# Fitting an antibody to a MIP18 family-like domain

The starting design is an antibody Fv resting against the helices and C-terminal tail of a bacterial MIP18 family-like domain-containing protein.

Target sequence: MTLKERIEDALRGVIDPGTKLDIMRMKLVRDILIDQDGGVNLTFRPASPVCPMAFKLCYDIKTAVQQVEGVKGVEVKVAGYDRADELMEVLKQAGNQ

Starting design: VH: QVQLVQSGAEVKKPGSSVKVSCKASGGSSSVQLWSWVRQAPGQGLEWMGWIIAKFGIENYAQKFQGRVIITADESSNTAYMELNSLKSEDTAVYYCAKAAYEEGPDGKEKTLVPAAIWGQGTMVTVSS VL: DIVLTQTPLSLPVSLGDQASISCRSSQSLLNSDGNNNLHWYLQKPGQSPKLLIYKASNRFSGVPDRFSGSGSGTDFTLKISRVEAEDLGVYFCSQYNLLRPTTFGAGTKLELK

The predicted pose of the binder on its target:
Amino acid sequence: MTLKERIEDALRGVIDPGTKLDIMRMKLVRDILIDQDGGVNLTFRPASPVCPMAFKLCYDIKTAVQQVEGVKGVEVKVAGYDRADELMEVLKQAGNQ
Amino acid sequence: QVQLVQSGAEVKKPGSSVKVSCKASGGSSSVQLWSWVRQAPGQGLEWMGWIIAKFGIENYAQKFQGRVIITADESSNTAYMELNSLKSEDTAVYYCAKAAYEEGPDGKEKTLVPAAIWGQGTMVTVSS
Amino acid sequence: DIVLTQTPLSLPVSLGDQASISCRSSQSLLNSDGNNNLHWYLQKPGQSPKLLIYKASNRFSGVPDRFSGSGSGTDFTLKISRVEAEDLGVYFCSQYNLLRPTTFGAGTKLELK
């Protein structure tokens, strides 16, 4: 499997507790880009601009992708969420090392 | 400016539990990231866990997994640490610490600094 | 877990001396945003730790400019340009990342000769 396919597989393991569906099926993750050094960029768009689970899902996304072999770092951009700036500030404390 | 005030010292028997509180005064309205760290007499610092209760995320050191429960109440600006099944080696000073925002050099951008402000510590003594 | 190794463990000084304390990490602390997740604390006798330097080189509010931090990746240094009596105590380095356990160095005791 390619690195991108392994990342997508890891993301299918992230379940929205409200819907019981994986977040890839719900199309909450878009624009997955992998650079030459194993850096991953992706966009998280929750189903609602006021989604109560947005922080937990985003944290779980970063955790799941970071654990994939070959991933050197994960940058998550948040779109379509009222508290996107606050969420992205918390994600900075979950650093890529 | 922000102060963290912890509950008072406790003496406990082995096998019992302790719950330490930590209240912030003059706090920010931003992200409430609370950490708990302990220090046994004459020893270094040992991280126990953190919580961001508003966001439903938390993490515990493996050593304490299953024995420690960290909670927070944002309406009262108070965090709690409960340690169960106490042993004599749990004798330590228990600290809470809270993240703080720092302004960037030009005052435009704020940075979240974890474990920036610490409480005074709570001595917990476990003896038979 | 990331191991932080401080040297020296004890640093005897005279007031007015320059002091330098090293922290070495078992893994790189350089985040993809260019910041290093390495922090420095001072614990004076009978007191709680107080933050001095965050993210390797940034002084926390209220910290005198005689304190400076430097380094990147695995090797970090805290310097005190002129030691004052209020600077005596134990200095800890720490690494903090929400995705992994927080760890501390064993400490460096800054004490009078």
């Amino acid at each position: 499997m390619t690195l991108k396919e392994r990342i997508e597989d890891a993301l299918r393991g992230v379940i929205d507790p409200g819907t019981k569906l994986d977040i890839m099926r719900m199309k909450l993750v878009r624009d997955i880009l992998i650079d030459q050094d194993g850096g991953v960029n992706l966009t998280f768009r929750p189903a609602s601009p006021v989604c109560p689970m947005a922080f937990k899902l985003c944290y779980d996304i970063k955790t799941a992708v970071q654990q994939v072999e070959g991933v050197k770092g994960v940058e998550v951009k948040v779109a379509g969420y009222d508290r996107a700036d606050e969420l992205m500030e918390v994600l900075k404390q979950a650093g890529n090392q | 400016q922000v102060q963290l005030v912890q509950s008072g010292a406790e003496v406990k028997k082995p096998g019992s539990s302790v719950k330490v509180s930590c209240k912030a005064s003059g706090g920010s309205s931003s992200v409430q990231l609370w950490s708990w760290v302990r220090q046994a007499p004459g020893q270094g610092l040992e991280w126990m866990g953190w919580i961001i209760a508003k966001f439903g995320i938390e993490n515990y050191a493996q050593k304490f997994q299953g024995r420690v429960i960290i909670t927070a109440d944002e309406s009262s600006n108070t965090a709690y640490m409960e340690l169960n099944s106490l042993k004599s080696e749990d004798t330590a000073v228990y600290y809470c610490a809270k993240a703080a925002y720092e302004e960037g050099p030009d005052g435009k951008e704020k940075t979240l600094v974890p474990a920036a402000i610490w409480g005074q510590g709570t001595m917990v003594t476990v003896s038979s | 877990d990331i191991v932080l190794t401080q040297t020296p463990l004890s640093l005897p000084v005279s007031l007015g001396d320059q002091a330098s304390i090293s922290c070495r990490s078992s893994q790189s602390l350089l985040n993809s945003d260019g910041n290093n997740n390495l922090h420095w604390y001072l614990q004076k006798p009978g007191q709680s730790p107080k933050l001095l330097i965050y993210k390797a080189s940034n002084r926390f509010s209220g910290v005198p400019d005689r304190f400076s931090g430097s380094g990147s990746g695995t090797d970090f240094t805290l310097k005190i340009s002129r030691v004052e009596a209020e600077d005596l105590g134990v200095y800890f380095c720490s690494q903090y990342n929400l995705l992994r356990p927080t760890t501390f160095g064993a400490g460096t005791k800054l004490e009078l000769k």

Numbering runs sequentially along each chain. CDR-H2 lies against target F55, Y59 and V90, CDR-H3 meets E89 and Q93, and the VL loops hold the stretch from Q93 to Q97. All structures and outcomes here are computed predictions, untested by experiment.

Each variant is compared with the parent, the best design so far.

## Variant 1

Problem: VH I52 touches target V90, VH F55 touches target F55, E86 and V90, and VH L112 holds target E89 and Q93. Is VH I52V+F55L+L112E predicted to be favourable for binding?

Solution: Unfavourable. No reliable pose emerges. Smaller side chains may weaken the packing, and the glutamate may repel target E89.

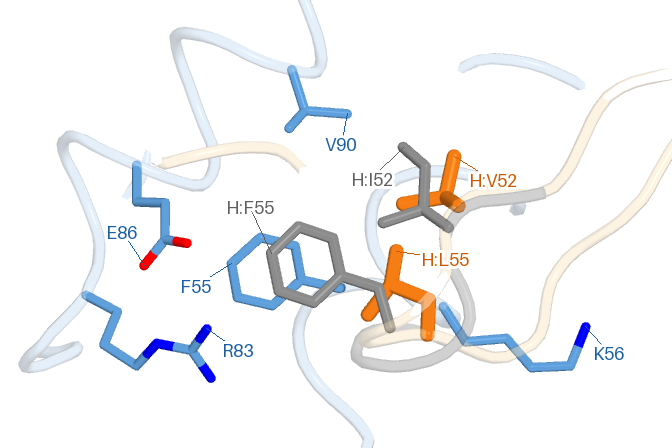
VH I52V+F55L overlaid on the parent's pose near target F55 and V90, with old side chains gray, new ones orange and target residues blue. These views use one predicted model apiece and draw its polar contacts as dashes; the text goes by what most predictions agree on, which may be fewer bonds.

## Variant 2

Problem: VL L98 packs against target Q93 and A94, and its backbone hydrogen-bonds to Y59 and Q93. Does predicted binding go up, down or stay flat after VL L98R?

Solution: Down. The model cannot place the antibody confidently. A long, charged side chain probably suits this snug site poorly.

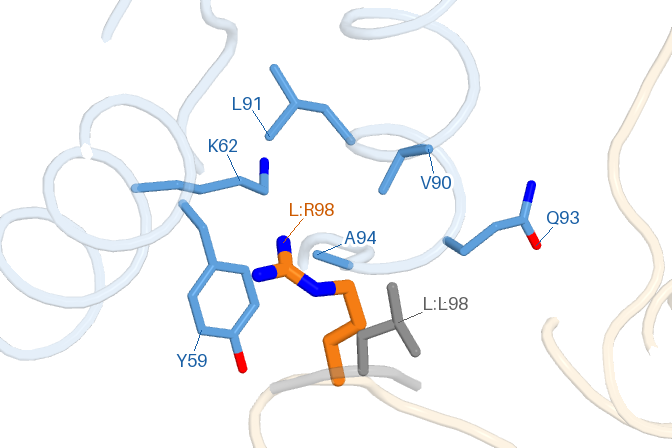
VL L98R overlaid on the parent's pose near target Y59, Q93 and A94.

## Variant 3

Problem: VL S32 hydrogen-bonds to target N96, while VL L98 and L99 sit against target Y59 and A94. Would VL S32N+L98M+L99I be a predicted upgrade?

Solution: No, more of a wash. Methionine keeps the packing on target Q93 and A94, and isoleucine reaches K62, T63 and Q66. The hydrogen bonds from VL 32 to target N96 disappear, perhaps offsetting any benefit.

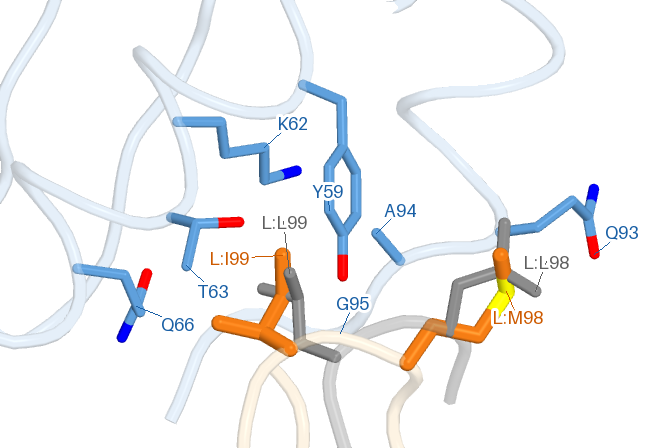
VL L98M+L99I beside target Y59, T63 and A94.

## Variant 4

Problem: VH G56, in CDR-H2, grazes target K56. Gain, loss or no change in predicted binding from VH G56F?

Solution: Gain, making this the parent. The ring packs against target M53 and K56, probably covering greasy surface that glycine leaves bare.

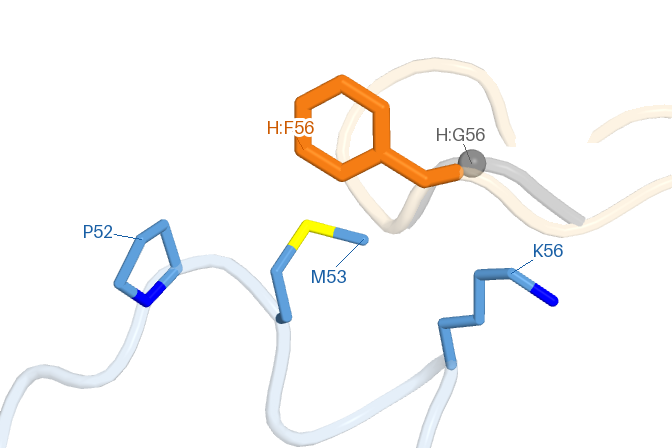
VH G56F beside target P52, M53 and K56.

## Variant 5

Problem: VH I52 touches target V90, VH L112 holds target Q93, and VL L29 brushes target Q97. Is VH I52F+L112F with VL L29I predicted to be favourable?

Solution: Strongly unfavourable, with no dependable pose. The rings may crowd the target's helix, though no replacement is tested alone.

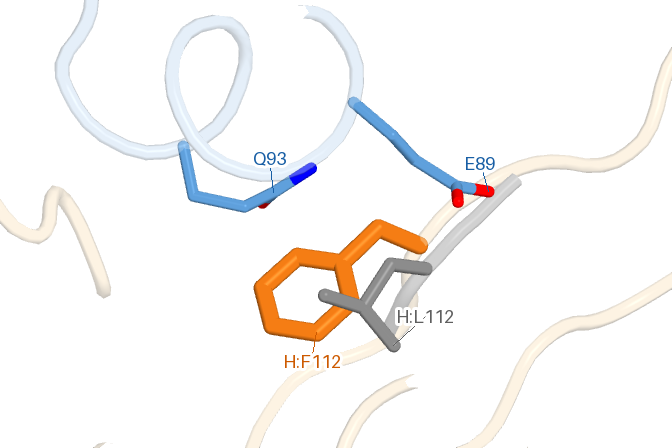
VH L112F overlaid on the parent's pose near target E89 and Q93.

## Variant 6

Problem: VL L29 brushes target Q97, VL S32 shares a backbone hydrogen bond with target N96, and VL Y96 has no lasting contact. Up, down or flat: predicted binding after VL L29I+S32L+Y96N?

Solution: Flat, so the parent stays. VL L32 packs against target K72, G73 and N96, while hydrogen bonds to the tail are lost. These changes may cancel.

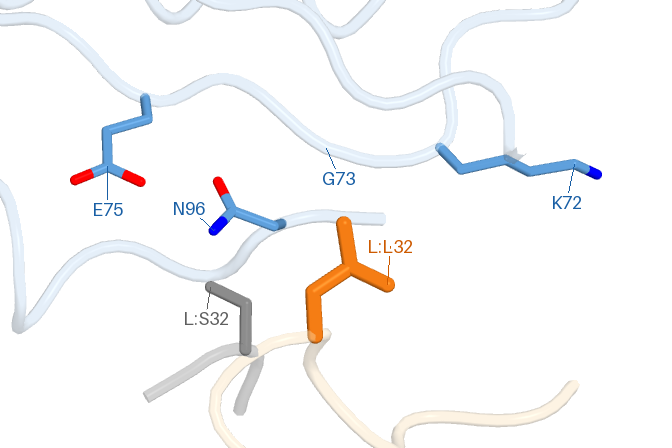
VL S32L beside target K72, G73 and N96.

## Variant 7

Problem: VL L98 still nestles against target Q93 and A94. Suppose someone swaps in VL L98Y. Is that a predicted upgrade?

Solution: No, a large downgrade, with no trustworthy pose. Since methionine appears tolerated and arginine does not, the site probably wants a nonpolar chain slimmer than a ring.

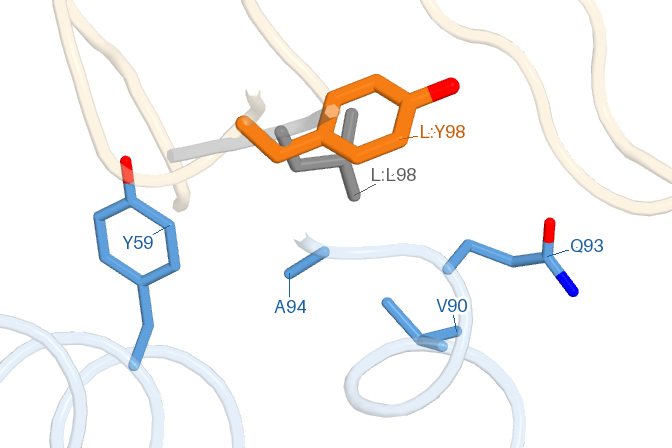
VL L98Y overlaid on the parent's pose near target Y59, V90 and Q93.

## Variant 8

Problem: VL N31 and N97 hydrogen-bond to the target's tail, and VL L99 touches target Y59, K62, T63 and A94. Predicted gain, loss or no change from VL N31S+N97F+L99Y?

Solution: Loss. VL S31 and F97 merely rest against target Q97, and tyrosine trades A94 for Q66. VL L98 also loses its hold on target Q93. The missing hydrogen bonds plausibly contribute.

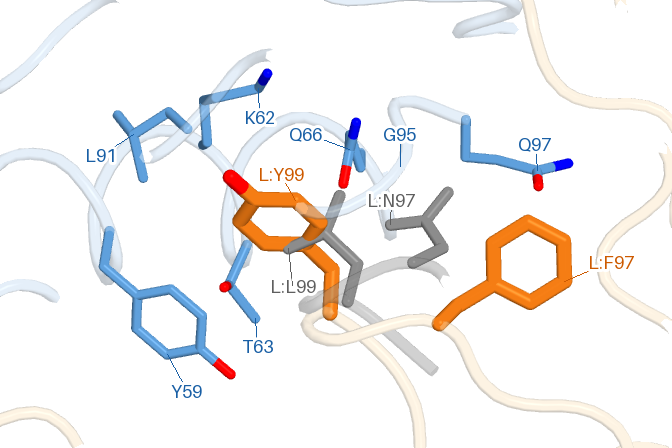
VL N97F+L99Y beside target Y59, Q66 and Q97.

## Variant 9

Problem: VH K110, in CDR-H3, makes no steady contact. Is VH K110R predicted to be favourable?

Solution: Favourable, and it is carried forward. Arginine only skims target E86 and E89. Its broad charged group may suit this acidic patch, but such faint contact leaves the reason uncertain.

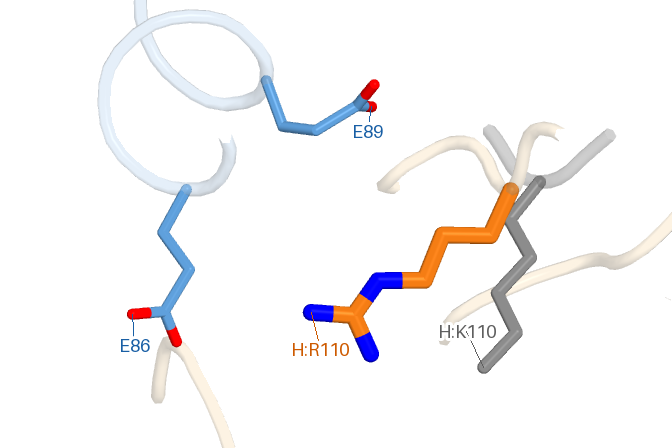
VH K110R beside target E86 and E89.

## Variant 10

Problem: VH F55 touches target F55 and R83, VH I57 touches target F55 and Y59, and VL L99 spans target Y59 to A94. Up, down or flat: predicted binding after VH F55R+I57L with VL L99F?

Solution: Down. Arginine forms a salt bridge with target E86 but sits near the like-charged R83. VH L57 adds target K56, and VL F99 keeps leucine's partners. Repulsion and lost hydrogen bonds to the tail may outweigh the additions.

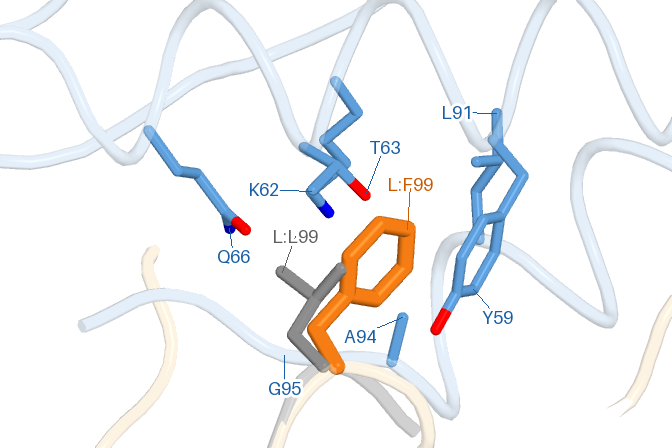
VL L99F beside target Y59, K62, T63 and A94.

## Variant 11

Problem: VH F56 covers target M53 and K56, while VH L112 and VL L98 both grip target Q93. Would VH F56S+L112R with VL L98S be a predicted upgrade?

Solution: No, a steep downgrade, and the pose becomes uncertain. Making these nonpolar residues polar probably strips away important packing, though their shares cannot be separated.

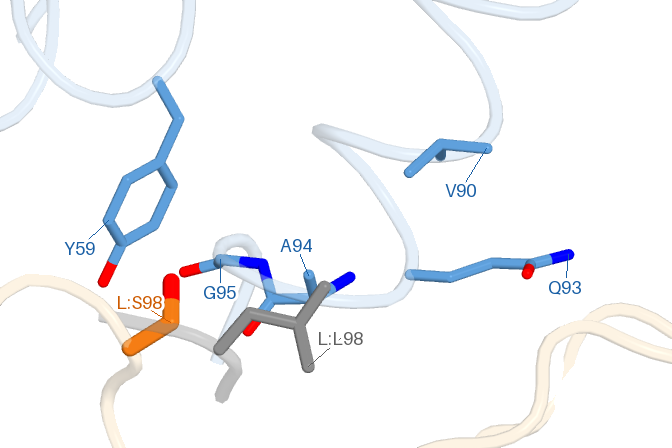
VL L98S beside target Y59, Q93 and A94.

## Variant 12

Problem: VH P114 rests on target Q93, VL L99 on target Y59, K62, T63 and A94, and VL R100 grazes target Q97. Predicted gain, loss or no change from VH P114L with VL L99F+R100L?

Solution: Loss. VL F99 adds target Q66 and L91, and VL L100 packs against target Q97. However, VH 114 loses contact and VH I52 leaves target V90, suggesting a disturbed fit.

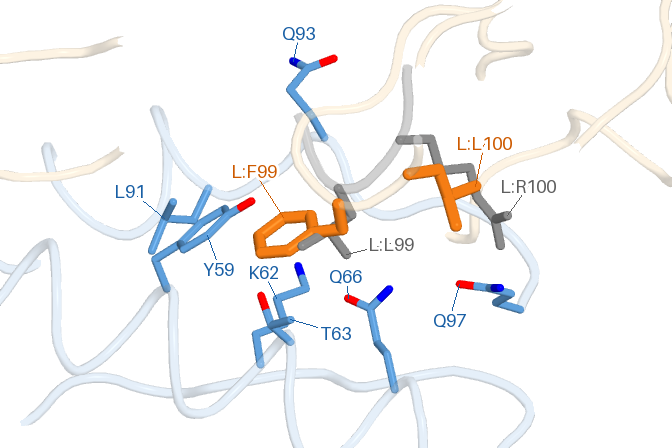
VL L99F+R100L beside target Q66, L91 and Q97.

## Variant 13

Problem: VH I57 lies against target F55 and Y59, VL L99 against target Y59, K62, T63 and A94, and VL R100 near target Q97. Is VH I57L with VL L99I+R100Y predicted to be favourable?

Solution: Favourable, and all three enter the parent. VH L57 adds target K56, VL I99 keeps target Y59, T63 and A94, and VL Y100 brushes target Q66, G95 and Q97. New hydrogen bonds join VH S29 to target R83 and VH T111 to target E89, so the antibody may be better seated overall.

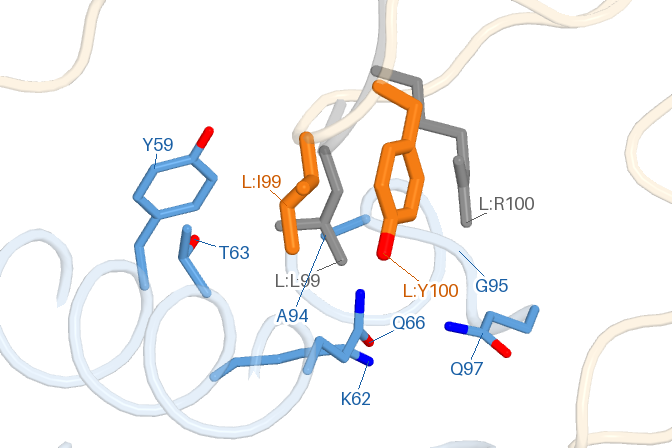
VL L99I+R100Y beside target Y59, T63, A94 and Q97.

## Variant 14

Problem: VH A53 has no steady contact, VH F55 touches target F55 and R83, and VL I99 touches target Y59, T63 and A94. Up, down or flat: predicted binding after VH A53S+F55R with VL I99F?

Solution: Sharply down. Serine finds no partner, arginine again sits near target R83, and VL F99 loses target Y59. Both repulsion and bulk may contribute.

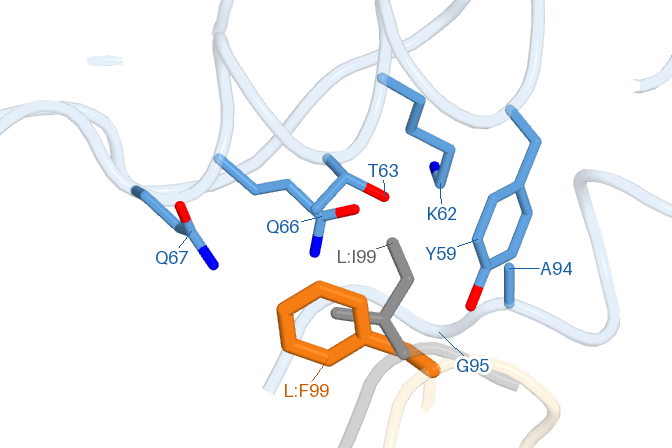
VL I99F beside target Y59, T63 and A94.

## Variant 15

Problem: VL N37, in CDR-L1, lightly touches target K92 and G95. Would swapping in VL N37Y be a predicted upgrade?

Solution: No, a large downgrade. Tyrosine hydrogen-bonds to the backbone of target K92 and packs against Q93, but VH S29 and T111 lose their hydrogen bonds. The ring may push the antibody out of position.

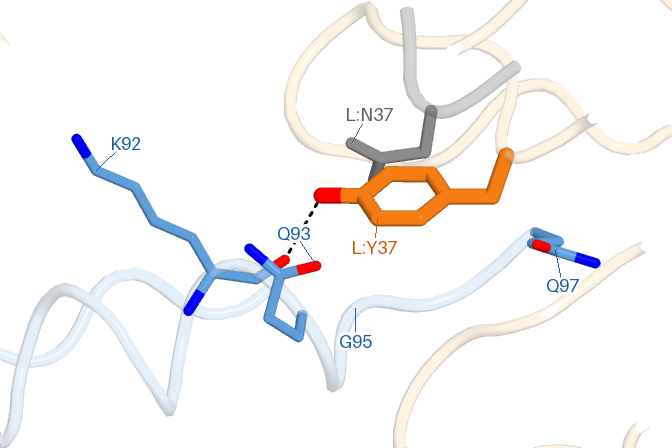
VL N37Y beside target K92, Q93 and G95.

## Variant 16

Problem: VL Y100 just brushes target Q66, G95 and Q97. Predicted gain, loss or no change from VL Y100S?

Solution: A large loss. Serine makes no lasting contact, and the same VH hydrogen bonds vanish. Tyrosine's light contacts hardly explain this; it may help shape CDR-L3.

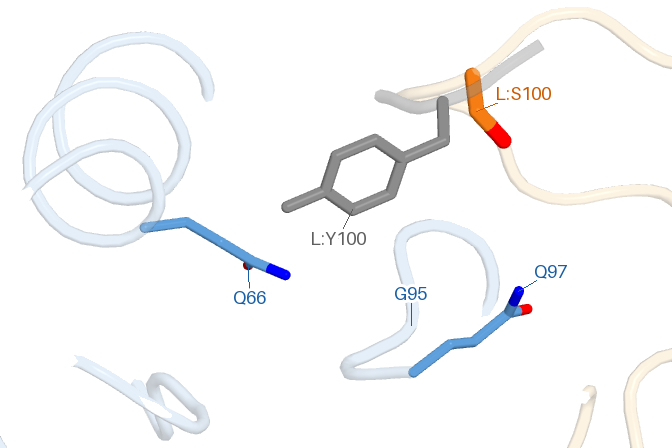
VL Y100S beside target Q66, G95 and Q97.

## Variant 17

Problem: VL I99 packs against target Y59, T63 and A94. Is VL I99F alone predicted to be favourable?

Solution: Strongly unfavourable. The ring reaches target K62, Q66 and L91 but leaves T63 and A94, and VH I52 loses target V90. Every variant with a ring here fares worse, suggesting that its bulk disturbs the pose.

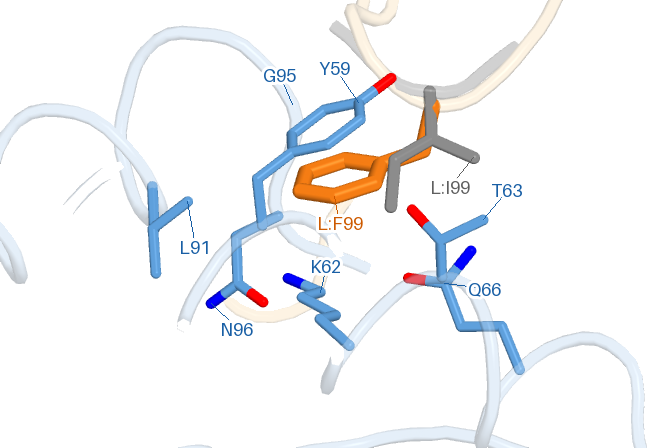
VL I99F beside target Y59, K62, Q66 and L91.

## What this target wants

The best design is variant 13, carrying VH G56F+I57L+K110R and VL L99I+R100Y. Its interface is modelled with confidence, and it is predicted to bind far better than the start.

Final design: VH: QVQLVQSGAEVKKPGSSVKVSCKASGGSSSVQLWSWVRQAPGQGLEWMGWIIAKFFLENYAQKFQGRVIITADESSNTAYMELNSLKSEDTAVYYCAKAAYEEGPDGKERTLVPAAIWGQGTMVTVSS VL: DIVLTQTPLSLPVSLGDQASISCRSSQSLLNSDGNNNLHWYLQKPGQSPKLLIYKASNRFSGVPDRFSGSGSGTDFTLKISRVEAEDLGVYFCSQYNLIYPTTFGAGTKLELK

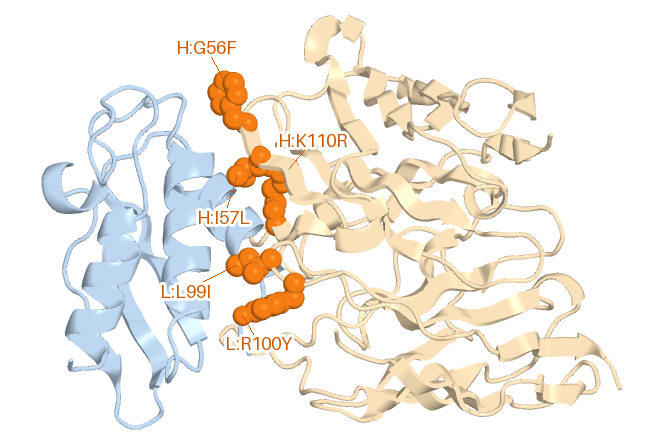
The final complex, with the target pale blue, the binder pale orange and changed side chains as orange spheres.

The predictions favour a nonpolar CDR-H2 over target M53, F55, Y59 and V90, with rings at VH 50, 55 and 56 and branched chains at VH 52 and 57. Around target Y59, Q93 and A94, they favour medium aliphatic residues: leucine at VH 112 and VL 98, and isoleucine at VL 99.

Polar contacts surround this core. VL N97 hydrogen-bonds to the backbone of target G95, while VH T111 and VL K55 engage target E89. Arginine at VH 110 and tyrosine at VL 100 are favoured despite little direct contact.

The predictions argue against rings at VL 37, 98 and 99, arginine at VL 98, and serine at VL 100. Arginine at VH 55 and replacements at VH 52 or 112 also look risky, though they are tried only in combination. Above all, a larger side chain's new contacts may not repay those it displaces elsewhere.